Editing a nanobody against a bacterial ABM domain-containing protein

The target is a bacterial ABM domain-containing protein, possibly a single domain of it: MIERHVTFNVIPGKEKDFETLFKEEYSIAMSRQPGFGSVTLLKEHEKEAVYQMVIRFQSLETAAAWRDPADQKALSPKIKALYKESTVQVYEVITQKIAS

The starting nanobody, numbered sequentially along its chain, is: QVQLQESGGGLVQPGGSLRLSCAASGSISSNNLMGWYRQTPGNQRELVATILIGGVAEYADSLKGRFTISRENAENTVYLQMNSLKPEDTAIYYCKYVKFRSFDENVDYWGQGTQVTVSS

A model of the two together, with the target as the first chain:
């Protein structure tokens, strides 16, 4: 499994708009894509306006293709208006332990 | 821009082996995926194998065990070792480079392709 980690520096004052757009529109659109595993939006505990979106994909090919569908580009301009910059890192999942 | 230089294709007898190489140059990203796809006339390009910079690889199910992808990150080069070749492996093999650019956008680069012909 592959995780895509996207760190956002959200424009100060737009944090609620960013969270709302992600929760109500973007995460739902993501959940409908083939190869989608999960998405989590995190806010940095000690910093205002610093967020991380953690996306898990079922395969490398679905992770590589995820950003190509034209349908998703309809939401990207809305999100881009709310942050100053982002960075992307891609990880392989080596181990995961979940409480049972 | 990323430029891809493929090599190693050619004519081989059934049961033989070939090793394809693809060197990436230009604006190389720290986060990328490289891989191989193949195409026969009248068909879409199909996945052969992909590999992340960290070495995690994915293969088409039918090719696992016969084909091995590897990469040399210092040279930005990906390799495809093809063993036990069959006539149905005859295709143009394309190198692919995926740049993870932003949360909503990847940029794909393709090589020009190298012909692999397996003839009995």
């Amino acid at each position: 499994m592959i995780e895509r980690h996207v760190t956002f520096n959200v424009i100060p004052g737009k944090e609620k708009d960013f969270e709302t757009l992600f929760k109500e529109e973007y995460s739902i659109a993501m959940s409908r894509q083939p190869g989608f595993g999960s998405v989590t939006l995190l806010k940095e505990h000690e910093k205002e306006a610093v967020y991380q979106m953690v996306i898990r994909f079922q395969s490398l090919e679905t992770a590589a293709a995820w950003r190509d569908p034209a349908d998703q580009k309809a939401l990207s301009p809305k999100i881009k208006a709310l942050y100053k910059e982002s960075t992307v890192q891609v990880y392989e999942v080596i181990t995961q332990k979940i409480a049972s | 821009q990323v430029q891809l230089q493929e090599s190693g294709g050619g004519l081989v007898q059934p049961g033989g082996s070939l090793r394809l190489s693809c060197a990436a140059s230009g604006s190389i990203s720290s986060n990328n995926l490289m891989g191989w796809y193949r195409q026969t006339p009248g068909n879409q390009r199909e996945l052969v194998a992909t590999i992340l910079i960290g070495g995690v690889a994915e293969y088409a199910d039918s090719l696992k065990g016969r084909f091995t992808i590897s990469r040399e990150n210092a040279e930005n080069t990906v390799y495809l070792q093809m063993n036990s070749l069959k006539p149905e492996d005859t295709a143009i093999y394309y190198c692919k480079y995926v740049k993870f650019r932003s949360f909503d956008e990847n940029v794909d680069y393709w090589g020009q392709g190298t012909q692999v012909t397996v003839s009995s």

All structures and effects below come from a structural model, so they are plausible predictions that no measurement has checked.

The first step, D108Y in the binder's CDR3, makes no real difference to the calculation. D108 has no lasting target contact, while the tyrosine rests against target A64 and hydrogen bonds to the backbone of A64 and W66. Meanwhile, binder F103 loses touch with target S76, which may offset the gain. The starting design remains the running best.

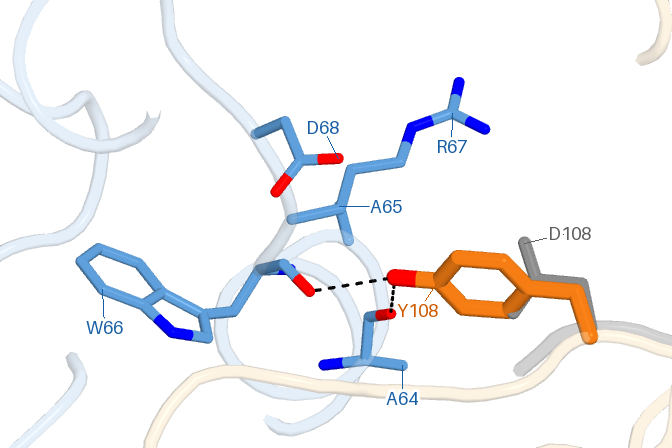
D108Y near target A64, W66 and R67, with the old side chain in gray, the new one in orange and target residues in blue. Each close-up shows one of several predicted models, with close polar atoms joined by dashes; the description keeps to bonds found in a majority of the models.

Next come N31Q, T50K and L52F, which together are expected to hurt. In the running best, CDR1's N31 hydrogen bonds to the backbone of target V88. In CDR2, T50 grazes target L60, and L52 lies against target L60 and V90. Every replacement is larger, so crowding is possible, but the model cannot place this variant reliably and no single edit can be blamed. None is kept.

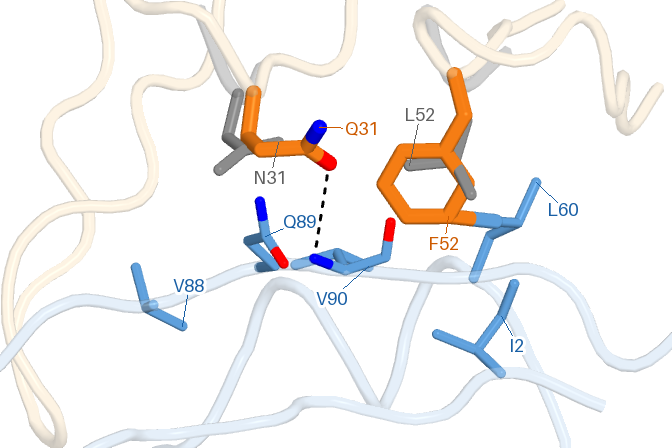
N31Q and L52F with target L60, V88 and V90.

The calculation disfavors the combination G54A, F103W and D104Y. Binder G54 has no steady contact, but CDR3's F103 sits among target F8, Y26, M53, S76, I79, K80 and Y83, and its neighbor D104 forms a salt bridge with K80. Tryptophan may overfill that largely hydrophobic pocket, and tyrosine gives up the charge. With no dependable pose, these remain guesses, and the set is dropped.

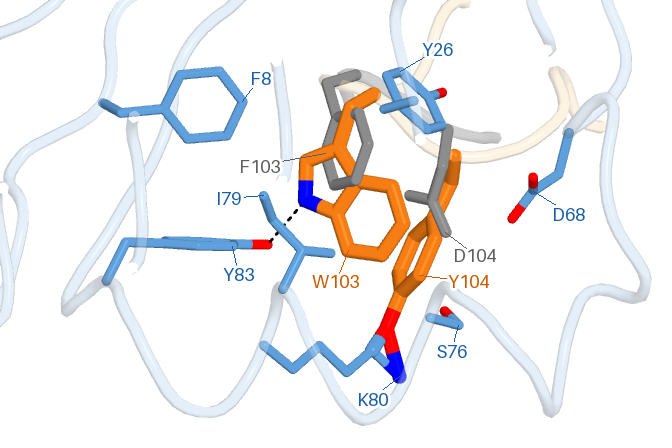
F103W and D104Y with target F8, Y26, I79, K80 and Y83.

E58D, in CDR2, is expected to hurt. The glutamate lies along target L60 and hydrogen bonds to the backbone of L60 and E61, whereas the aspartate variant has no clear placement. The charge is the same, so reach is the likely issue: aspartate is one carbon shorter. E58 stays.

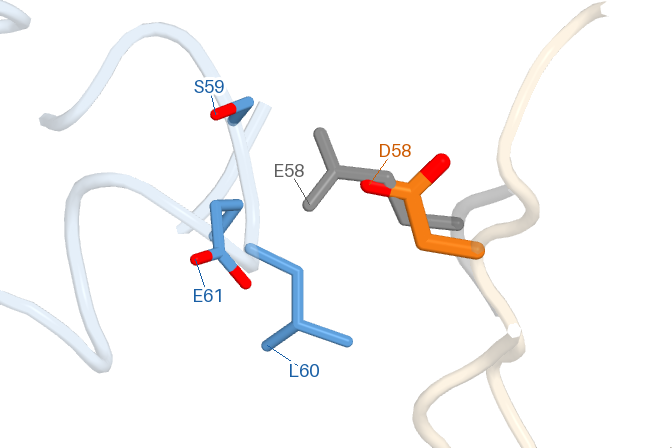
E58D beside target S59, L60 and E61.

Combining G54N, V98P and S102D is disfavored. In the binder's CDR3, V98 touches target A64 and the backbone of S102 hydrogen bonds to target R4. Replacing a glycine and adding a proline both restrict the backbone and could reshape the loops, but the resulting complex is too uncertain to single out a cause. The running best is unchanged.

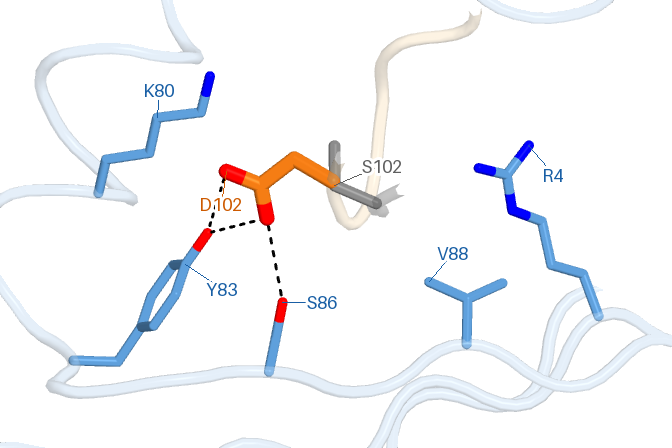
S102D with target R4, S86 and V88.

L33T, V98I and N106T as a group are also expected to hurt. Beforehand, binder L33 contacts target L60, binder V98 contacts A64, and binder N106 hydrogen bonds to R4 and the backbone of A63 and A64. The shorter threonines might fail to maintain their contacts, though the model offers no reliable structure to check this against. The edits are discarded.

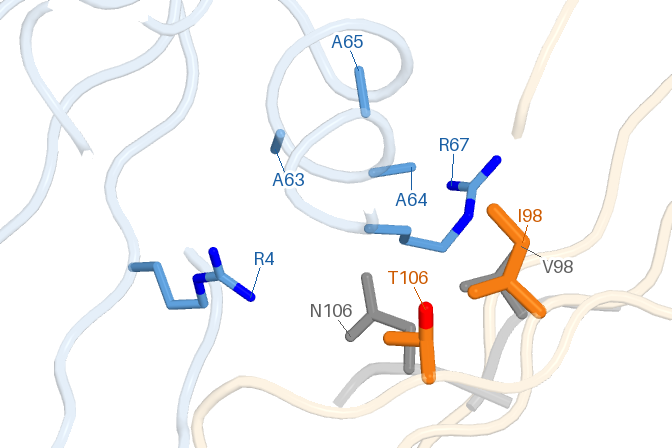
N106T and V98I near target R4, A63 and A64.

With L33I alone, the prediction is essentially unchanged. The isoleucine keeps this CDR1 position against target L60 and also reaches A64, while binder F103 loses its contact with target S76. Either aliphatic side chain seems to suit this nonpolar patch, and L33 is retained.

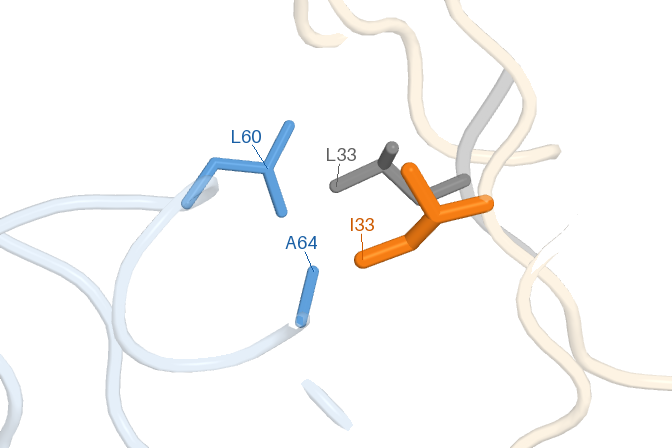
L33I beside target L60 and A64.

S102P is neither favored nor disfavored. The backbone hydrogen bond from this binder position to target R4 disappears, and the compact proline ring settles against target V6, S86, T87 and V88. Binder F103 also loses target Y83. The gains and losses appear to balance, so serine stays.

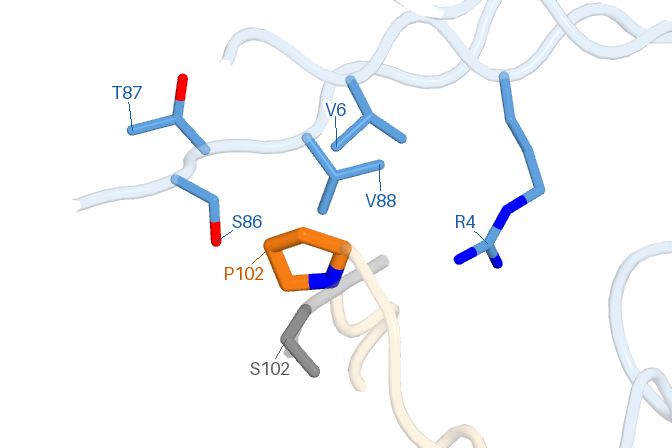
S102P with target R4, V6, S86, T87 and V88.

T50S is not expected to help or hurt. Threonine and serine both only brush target L60, suggesting that the extra methyl group contributes little here. The edit is not carried forward.

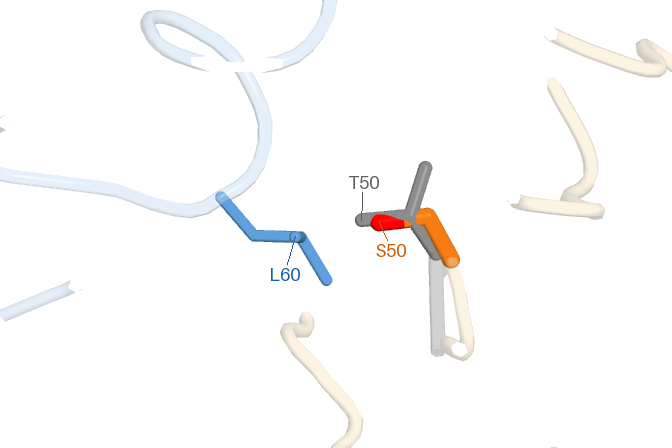
T50S next to target L60.

The calculation disfavors N31D. The binder's asparagine hydrogen bonds to the backbone of target V88, and the aspartate variant cannot be positioned with confidence. Aspartate has nearly the same shape but is charged and cannot donate a hydrogen bond, so this spot may need a neutral donor. N31 is kept.

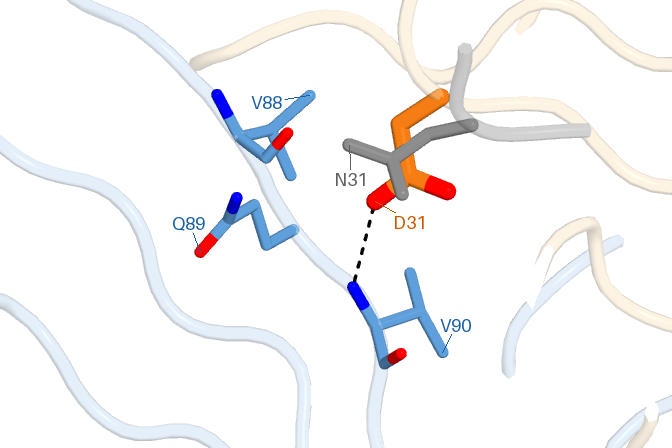
N31D beside target V88, Q89 and V90.

S102I is expected to hurt. The original backbone hydrogen bond to target R4 gives way to a complex the model cannot resolve. Since proline is tolerated here, a nonpolar side chain is probably not the problem in itself. More likely, the bulky, branched isoleucine fits poorly against the target's strands, and it is set aside.

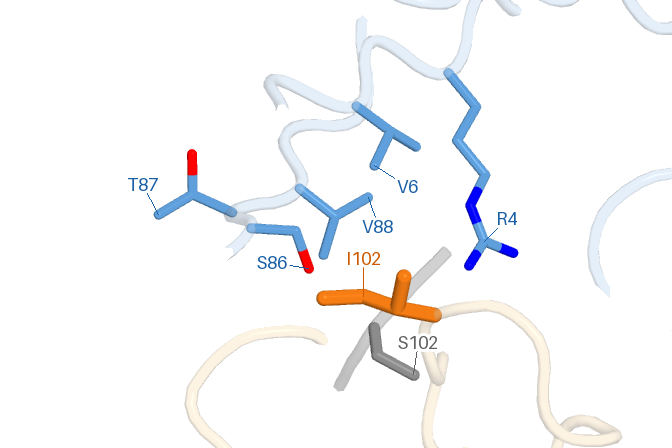
S102I with target R4, V6, S86 and V88.

L52Y is disfavored by the calculation. The binder's leucine nestles against target L60 and V90, while tyrosine leaves the binding arrangement uncertain. Together with the earlier set containing L52F, this hints that an aromatic ring is a poor fit there. Leucine remains.

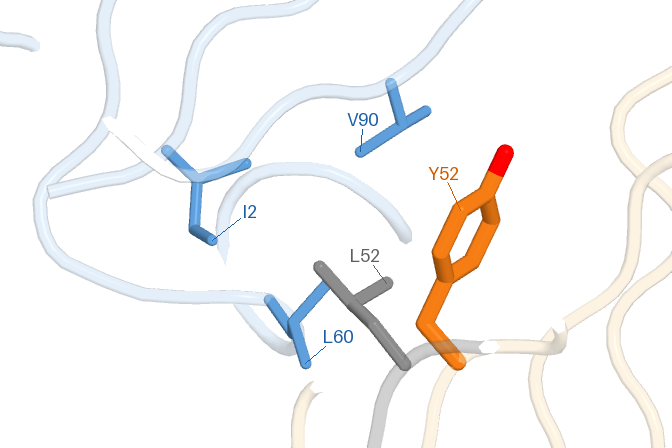
L52Y near target I2, L60 and V90.

The next step combines V56G, N106D and V107I, and the calculation favors it. In CDR3, D106 trades asparagine's hydrogen bonds for a salt bridge with target R4, and it also lies against target R67 and hydrogen bonds to it through the backbone. Binder I107 lightly touches R67, where valine had no steady contact. In CDR2, G56 only skims target L60 and E92, giving up valine's firmer contact with E92.

Elsewhere, binder F103 gains backbone hydrogen bonds to target R4 and S86, and binder L52 reaches E92. Binder E58 loses its bond to target E61, and binder V98 leaves A64. An acid between two arginines is an appealing explanation, but the edits arrive together and share the credit. All three enter the new running best.

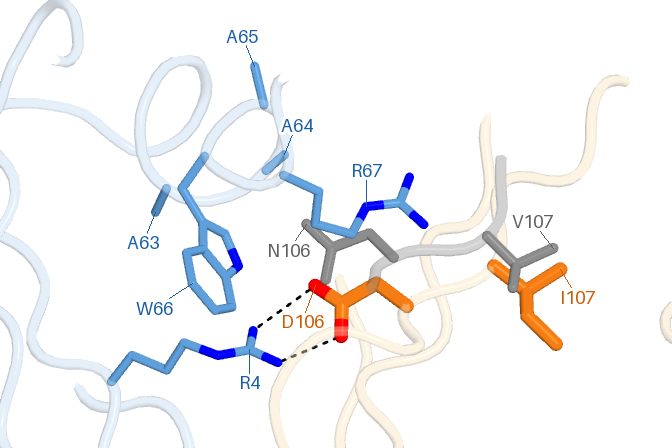
N106D and V107I with target R4, A64 and R67.

A57T, in CDR2, leaves the prediction about where it was. The alanine's faint contact with target L60 goes, and threonine makes no lasting one. Binder E58 regains its bond to the backbone of target E61 but loses S59, and binder L52 loses target E92. This reshuffling brings no net benefit, so A57 stays.

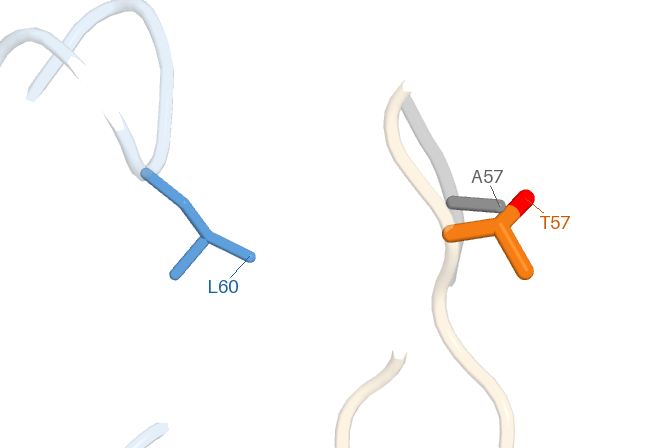
A57T near target L60.

D106F is expected to hurt. The binder's aspartate pairs with target R4 and sits against R67, and with phenylalanine the model finds no convincing pose. The ring cannot make that salt bridge and needs more room, either of which could explain the result. It is not kept.

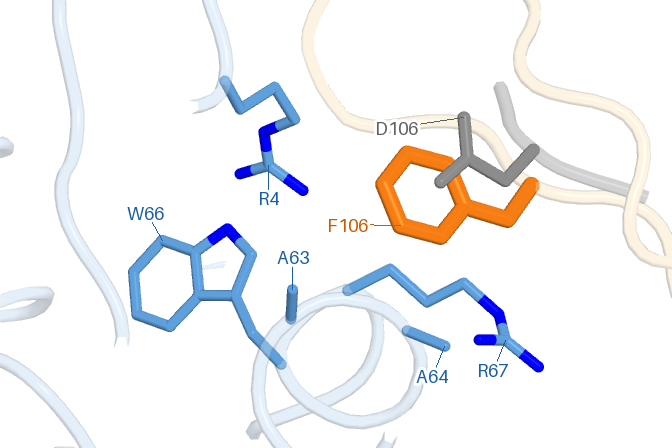
D106F among target R4, W66 and R67.

D106H is strongly disfavored. The same contacts with target R4 and R67 are at stake, and again there is no trustworthy structure. Histidine is polar but normally carries no negative charge, so the site seems to prefer a small acid over a ring of either kind. The contacts do not explain why histidine fares even worse than phenylalanine. D106 remains.

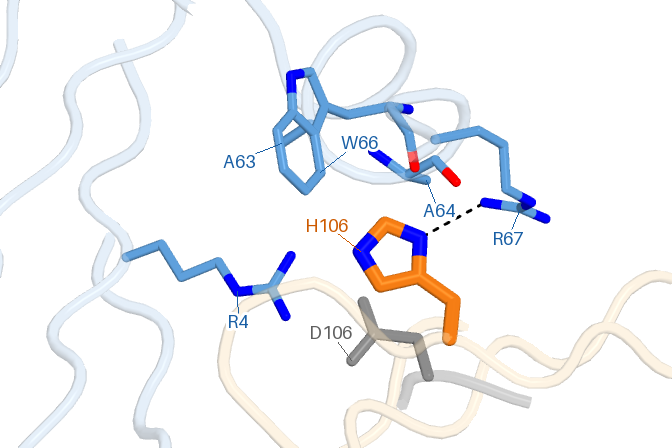
D106H among target R4, W66 and R67.

E58N, S102F and D104F are together expected to hurt. Binder N58 loses the glutamate's hold on target S59 and L60. Binder F102 lacks serine's backbone bond to target R4 and only brushes Y83 and S86. Binder D104 had touched target W66, hydrogen bonded to Q72 and S76 and paired with K80, whereas F104 lies against target R4, I55, F57, A63, W66 and R67.

The loop appears to shift. Binder F103 loses target K80 and its backbone bonds to R4 and S86 while gaining one to Q72, and binder E105 picks up a bond to target S76. The new packing apparently does not make up for the lost polar contacts, though the edits cannot be separated. All are dropped.

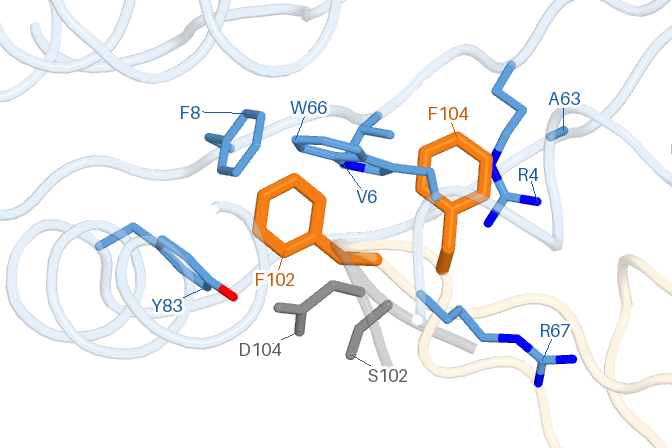
D104F and S102F with target R4, A63, W66, R67 and Y83.

S30R, in CDR1, is favored by the calculation. Neither serine nor arginine makes a steady contact with the target, so the contacts do not account for the gain. R30 joins the running best.

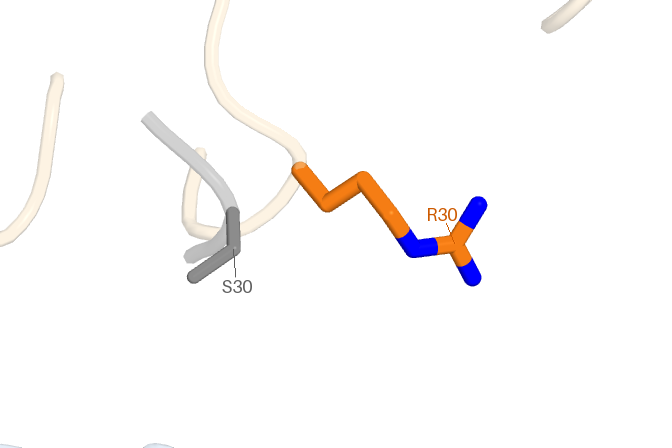
S30R, with no target residue close enough to be drawn.

S102G is expected to help. Glycine keeps the backbone hydrogen bond to target R4. Binder F103 gains contact with target S76 and loses V6, while binder L52 loses target I2. With proline neutral and isoleucine disfavored, a reasonable inference is that this position tolerates little bulk, and that glycine lets the loop settle more comfortably. The edit is carried forward.

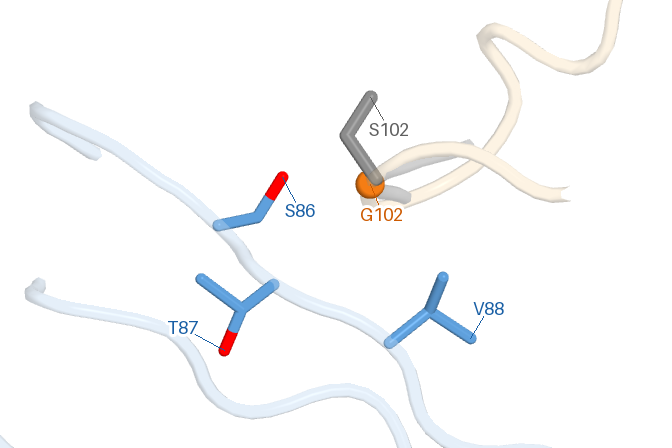
S102G beside target S86, T87 and V88.

The best design overall carries S30R, V56G, S102G, N106D and V107I. The calculation favors it over the start by a large margin, though its predicted interface is only moderately confident.

Its sequence is: QVQLQESGGGLVQPGGSLRLSCAASGSISRNNLMGWYRQTPGNQRELVATILIGGGAEYADSLKGRFTISRENAENTVYLQMNSLKPEDTAIYYCKYVKFRGFDEDIDYWGQGTQVTVSS

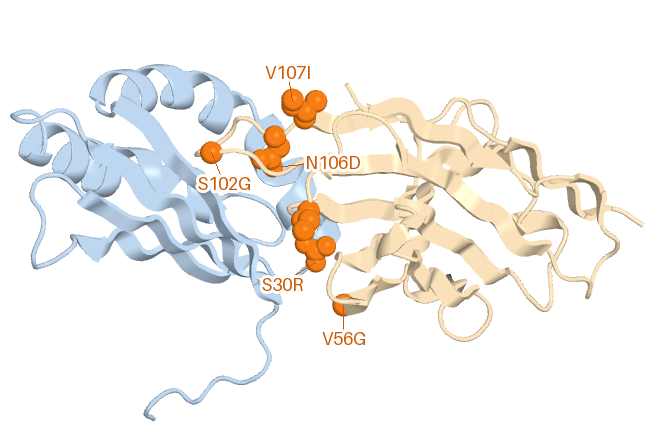
The final complex, with the target in pale blue, the binder in pale orange and side chains that differ from the start as orange spheres.

The predictions favor a binder that fills the target's hydrophobic pocket and pairs with the positive charges around it. CDR3 carries most of this. Binder F103 sits among target F8, Y26, M53, W66, I79 and Y83, and the backbone of binder residues 101 to 103 hydrogen bonds to target R4, with glycine the preferred residue tried at 102. Acidic side chains follow: binder D104 and E105 pair with target K80, D106 with R4, and D108 with R67. Of these, only D106 is supported by single edits, and D108 was replaceable in the starting design.

A second patch, around target L60 and V90, suits aliphatic side chains at binder 33 and 52, with binder F100 covering V90. Beside it, the predictions favor asparagine at binder 31 and the full length of glutamate at 58, both bonding to target backbone. They also favor arginine at binder 30, for no visible reason. The edits to avoid are rings at binder 52 or 106, bulk at 102, and aspartate at 31 or 58. Larger aromatics at 103 and loss of the acid at 104 also look risky, although those appear only in combinations.